# Design review: a minibinder for Chamaesiphon dUTP diphosphatase

## The target surface

The binder covers a mixed surface of Chamaesiphon dUTP diphosphatase, where exposed strand edges lie among helices and loops. It is a 68-residue minibinder that meets this surface with a helix and a small sheet.

Target sequence: MLKPNRGERKIVISVEYVLAAPEFRPLRAVDRAAALDVKAYLPVAPPDDFMESIRAQHDLFLTKYPEGSLYINGQKITDDLTIDLLQQSEPQLRFFVLAPGTQKIVNAGFKVGLSTDDPNKIATMLVCPRSGLACKNSITVINAPGIVDEHYPDWVGIGLVNHGGDLHLFSHGARIAQVMYLEVCVAQERVVAELTTVGERKGGFGHTGV

Starting binder: DDDDKFSAKEVKDIIRSVVLLFAVLAAESDDDSPLNDIVYIDKLSKDKSELIISVYFGPNVVVLRFEK

Computed backbone of the complex, before any changes:
Amino acid sequence: MLKPNRGERKIVISVEYVLAAPEFRPLRAVDRAAALDVKAYLPVAPPDDFMESIRAQHDLFLTKYPEGSLYINGQKITDDLTIDLLQQSEPQLRFFVLAPGTQKIVNAGFKVGLSTDDPNKIATMLVCPRSGLACKNSITVINAPGIVDEHYPDWVGIGLVNHGGDLHLFSHGARIAQVMYLEVCVAQERVVAELTTVGERKGGFGHTGV
Amino acid sequence: DDDDKFSAKEVKDIIRSVVLLFAVLAAESDDDSPLNDIVYIDKLSKDKSELIISVYFGPNVVVLRFEK
């Protein structure tokens, strides 16, 4: 009688999520990509009874950031593209502004629980910049790679920084970073007076008159 | 009459202008509060003859009323 083949046991990091909404689950955008995209979660504005009616005038438009220097979700603004991107959300448009030389910690809309089945290993999640935002727009993760510990209790935060000269807007739900899961070894550490020498030692140490 | 109502292009142009104005205002703010850099734009129901847009950022609310 043939013995049943035991499936190869995979070292698998167990990942649990708490999601602010279903769409904030980290997403592998392309099959076999090493990392998962994560999105900006912007809170809904609280209700407010304060009302002020102001007539808008078109000539009050500020020109410090000309149209060609303004980006939304990593793309240059044109009349059609800007409005198409802004019209996708319902009922409230939400965006944050990342001015040149500024940084912001953005909620990623999920909490993560990490574990591994090997007691000699530690699971972690690395928060990395998206290559297009970093290489084309100079928008990166200020502490990249961000290290998320197994027992981090709060919503995952993304520290974005704008090293460029252009004004950037990011909408609620925009993909602003990527994450990957990593298993690291528990190290055995020892303090020594000297590091261990490897390789062959030559004779005559200590007998030369230097 | 169609002249008494905002067209789809006019609504688009108004929303773009509001976004640009408040994006620049937010970018020039000295306030470092995490919530003060988030701009919320509620497209309130548009009447055929007017458009009302509420803009929220930090503790501030600005209601813009555009009339044809």

All structures and effects here come from computer prediction, and none has been checked by experiment. Each variant is built on and compared with the baseline, the best design up to that point. Swaps always refer to binder residues.

## Strand 1 and the loop before it

Y40→F, in strand 1, makes a much poorer predicted binder. The tyrosine hydrogen-bonds to the backbone of target P43 and lies against P43, V44, A45, Q92 and R94. Phenylalanine keeps the ring but lacks the hydroxyl, and the binder can no longer be placed reliably. This suggests that the hydrogen bond helps seat a ring at this site. Y40 stays.

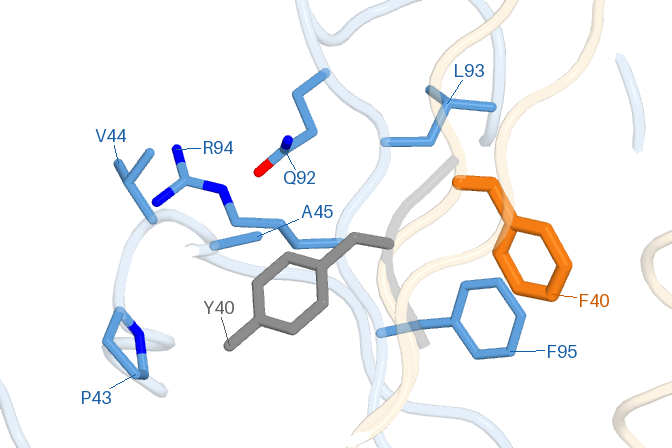
Y40→F laid onto the baseline pose near target P43, A45 and R94, with the old side chain gray, the new one orange and target residues blue. The close-ups each come from a single predicted structure, whose polar contacts are dashed; only those that persist from model to model count as bonds in the text.

With Y40→S, predicted binding is far weaker, and no dependable pose emerges. Serine has a hydroxyl, but it is probably too short to reach target P43 or fill the space beside Q92 and R94. The swap is dropped.

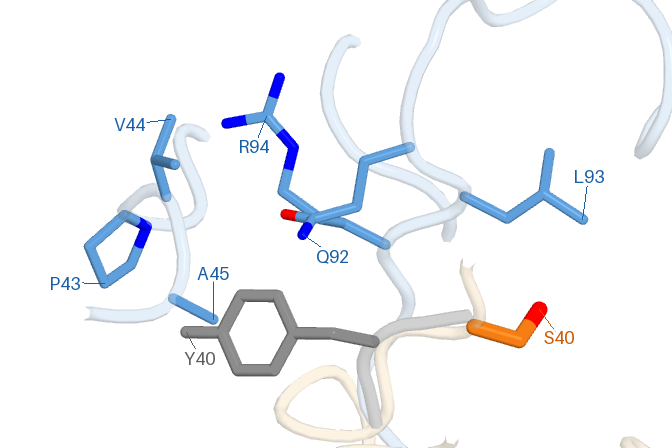
Y40→S laid onto the baseline pose among target P43, A45, Q92 and R94.

I41→T, one position along, is predicted to destabilize the complex severely and is rejected. Binder I41 pairs its backbone with target L93 and rests its side chain on F95. Threonine also suits a strand, but it is smaller and more polar, a likely mismatch for an aromatic neighbor. Its placement is too uncertain to show new contacts.

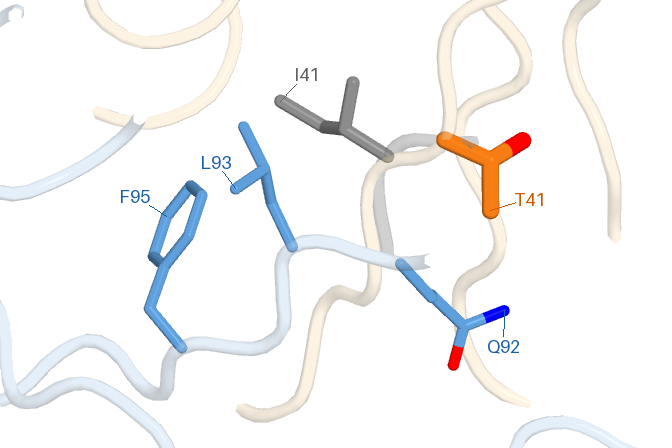
I41→T laid onto the baseline pose beside target Q92, L93 and F95.

D37→G, in the loop before strand 1, leaves predicted binding essentially unchanged. Glycine keeps the backbone hydrogen bond to target V97 and gives up the contact with K104, while binder helix 1 picks up contacts with target T82, I77 and G68. The aspartate side chain seems dispensable, but with no net gain the baseline keeps it.

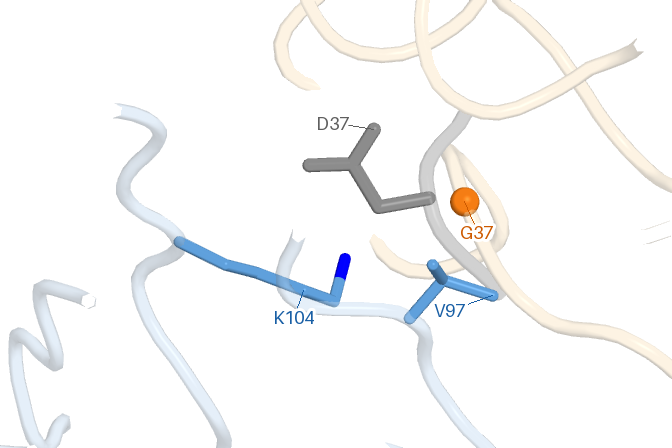
D37→G beside target V97 and K104.

Y40→M gives an about equally good predicted binder, in a shifted pose. In place of tyrosine's contacts around target P43, methionine pairs its backbone with target L93 and lies against L93 and F95. Binder N36 now bonds to target V97, while binder I38 leaves target L42 and P43, and binder V39 loses its bond to F95. The strand appears to slip by one residue, which may let this flexible, nonpolar side chain do without tyrosine's hydrogen bond. The baseline stands.

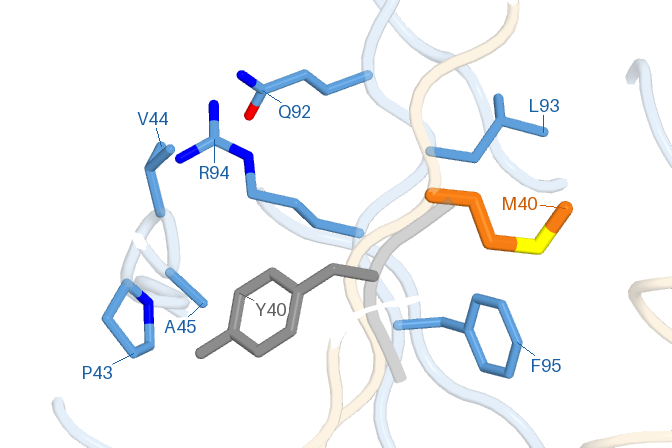
Y40→M with target P43, L93, R94 and F95.

## Helix 1 and strand 1

R16→F, in helix 1, is expected neither to help nor to hurt. Arginine forms a salt bridge with target D79, whereas phenylalanine finds no lasting partner. That bridge apparently adds little, as is common for charge pairs exposed to water. R16 is retained.

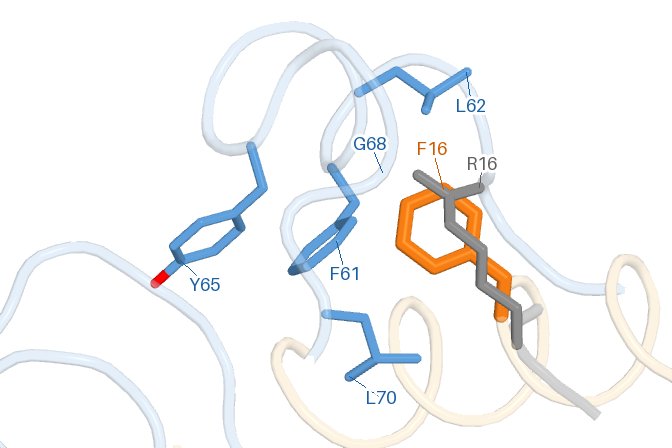
R16→F, with the old binder laid onto the new pose, near target F61, Y65 and L70.

Combining I38→Q and Y40→D in strand 1 weakens predicted binding, and neither is kept. Binder I38 normally covers target L42 and P43, next to the tyrosine's site. The variant has no trustworthy pose. Two polar replacements plausibly spoil this largely nonpolar packing, though their effects cannot be separated.

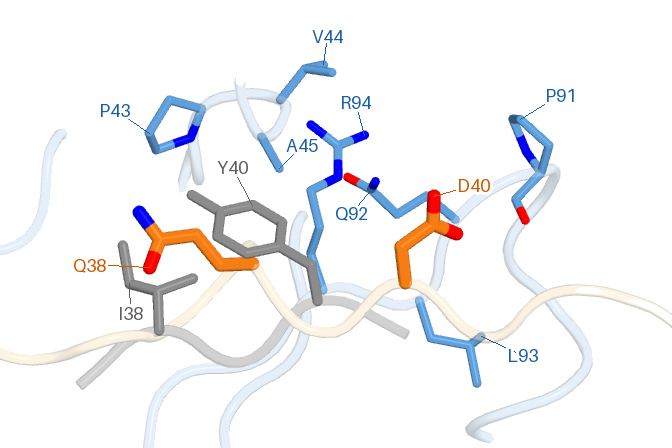
I38→Q and Y40→D laid onto the baseline pose near target P43, A45, Q92 and R94.

V24→M in helix 1, together with I41→L in strand 1, yields a poorer predicted binder with an unresolved pose. In the baseline, V24 has no persistent target contact and I41 sits on target F95. Leucine's different branching may fit less well there, or methionine may crowd the helix. Either could be responsible, and both are discarded.

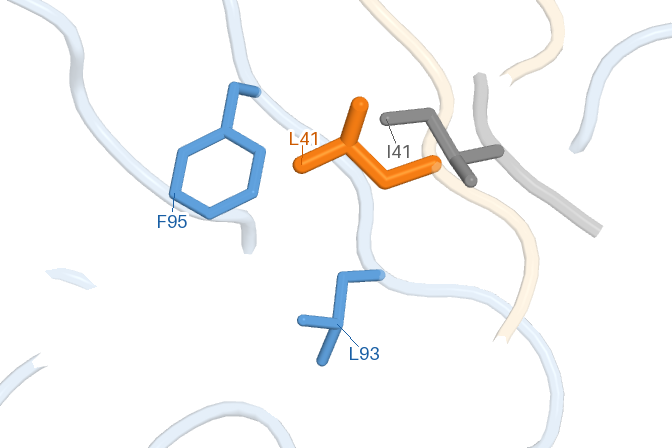
I41→L beside target L93 and F95.

## Strand 3

R65→E, in strand 3, is predicted to stabilize the complex. Arginine offers only a backbone hydrogen bond with target I54. Glutamate keeps that bond, adds another to the backbone of target A56, hydrogen-bonds to S53 and forms a salt bridge with R55. Reversing the charge near a target arginine is the likely benefit. Elsewhere, binder F6 and I14 reach target H58, and binder S17 bonds to the backbone of target Y65. This variant becomes the baseline.

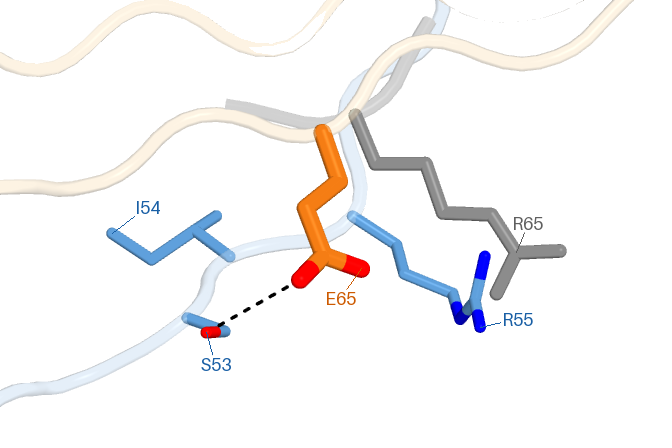
R65→E, with the old binder laid onto the new pose, beside target S53, I54 and R55.

## Helix 1 and the middle of strand 1

On the E65 baseline, R16→M makes no appreciable difference to predicted binding. Here the arginine bonds to the backbone of target P66 and lies along E67 and G68, whereas methionine touches target L167. Neighboring helix contacts with target H58, F61 and L62 disappear, and others form with target K104 and I54. These exchanges may cancel, and R16 stays.

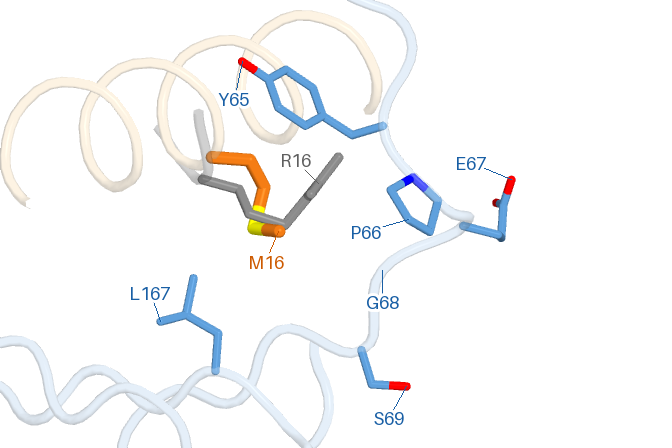
R16→M near target P66, E67, G68 and L167.

Pairing R16→S with Y40→E produces a far poorer predicted binder that cannot be positioned with confidence. The swaps remove the side chains that bond to the backbones of target P66 and P43, respectively. This variant alone cannot say which loss matters more, and it is set aside.

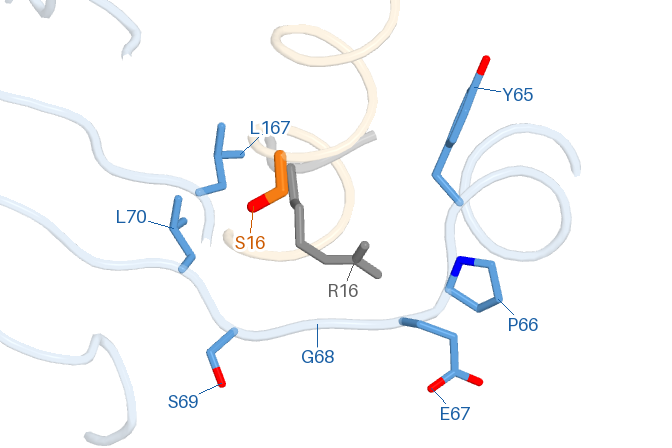
R16→S laid onto the baseline pose near target P66, E67, G68 and L167.

Y40→E by itself is also expected to hurt greatly, so it could account for the preceding result without the serine. Again there is no reliable pose. A charged carboxylate is probably a poor substitute for the ring that lies against target A45, Q92 and R94, even with that arginine nearby. The baseline keeps Y40.

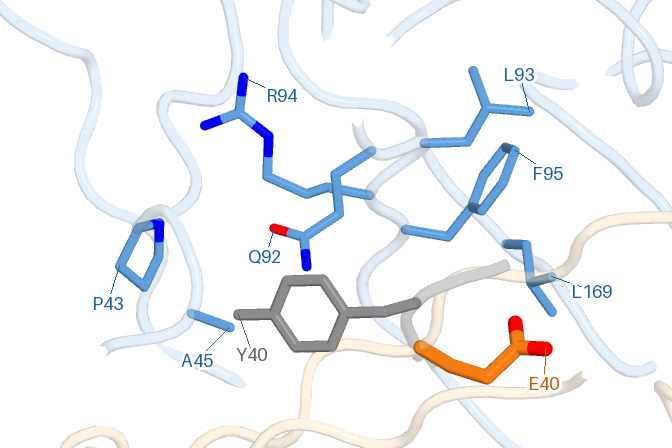
Y40→E laid onto the baseline pose among target P43, A45, Q92 and R94.

With A8→Y in helix 1 and V39→S in strand 1, predicted binding is much weaker and the placement is uncertain. In the baseline, A8 sits against target I83 and V39 pairs its backbone with target F95. Tyrosine may be too bulky, and serine may support the strand less well than valine. Neither swap is tested alone, and neither is carried forward.

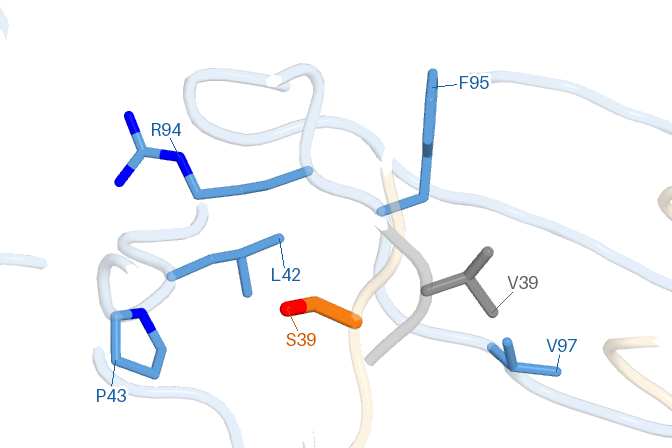
V39→S laid onto the baseline pose near target R94, F95 and V97.

## The helix face and the far end of strand 1

V19→A, in helix 1, makes a much better predicted binder and joins E65 in the baseline. Valine touches target V97 and L167, while alanine touches only V97. Hydrogen bonds from binder S17, S45 and V63 to target Y65, Q87 and E52, respectively, are also lost, so the contacts do not explain the gain. Perhaps the smaller side chain lets the helix settle with less strain.

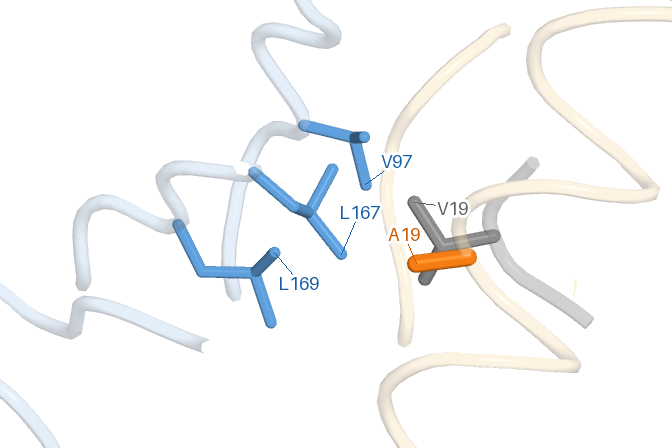
V19→A beside target V97, L167 and L169.

F22→A in helix 1 and L44→F in strand 1 together strengthen predicted binding, and both are kept. Binder L44 reaches only target L86, whereas the broader phenylalanine spans I83, L86 and Q87 on a target helix. Binder F22 has no consistent target contact and its replacement just grazes V97, while binder A19 gains target L169. Wider nonpolar coverage and a less bulky helix could both contribute, but their shares are unknown.

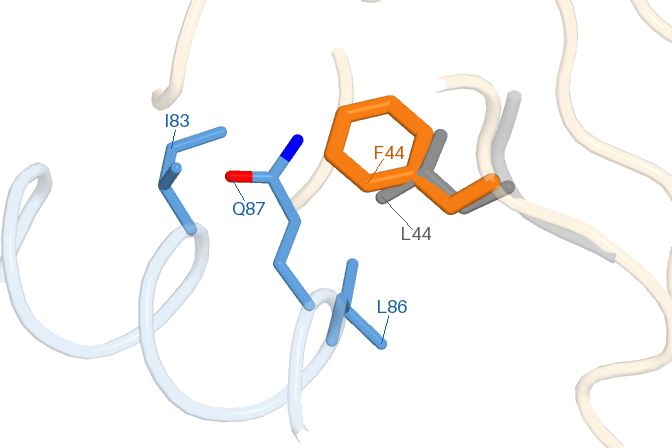
L44→F against target I83, L86 and Q87.

## The whole interface

The best design overall carries R65→E, V19→A, F22→A and L44→F. It is a far better predicted binder than the start, and its interface is modelled with confidence.

Final binder: DDDDKFSAKEVKDIIRSVALLAAVLAAESDDDSPLNDIVYIDKFSKDKSELIISVYFGPNVVVLEFEK

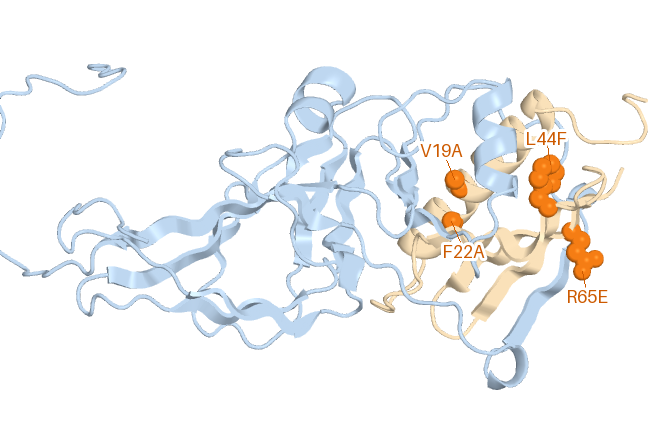
The final complex, with the target pale blue, the binder pale orange and the side chains that differ from the start as orange spheres.

## What this target wants

The predictions favor a binder that pairs with two target strand edges. Binder residues 37 to 41 run along target L93, F95 and V97, with I38 on target L42 and P43, I41 on F95, and Y40 reaching the P43 backbone. Tyrosine holds this arrangement, and the only tolerated replacement tried, methionine, shifts it. At the other edge, binder strand 3 follows target E52 to H58, with glutamate preferred over arginine at position 65, opposite target R55.

In binder helix 1, the predictions favor a small side chain at 19, facing target V97. Alanine at 22 and an aromatic ring at 44 are supported as a pair. Positions 16 and 37 look permissive, accepting phenylalanine or methionine at the first and glycine at the second.

The swaps predicted to hurt on their own are phenylalanine, serine or glutamate at binder position 40 and threonine at 41. The pairs I38→Q with Y40→D, V24→M with I41→L, and A8→Y with V39→S are also best avoided, although the predictions judge them only in combination.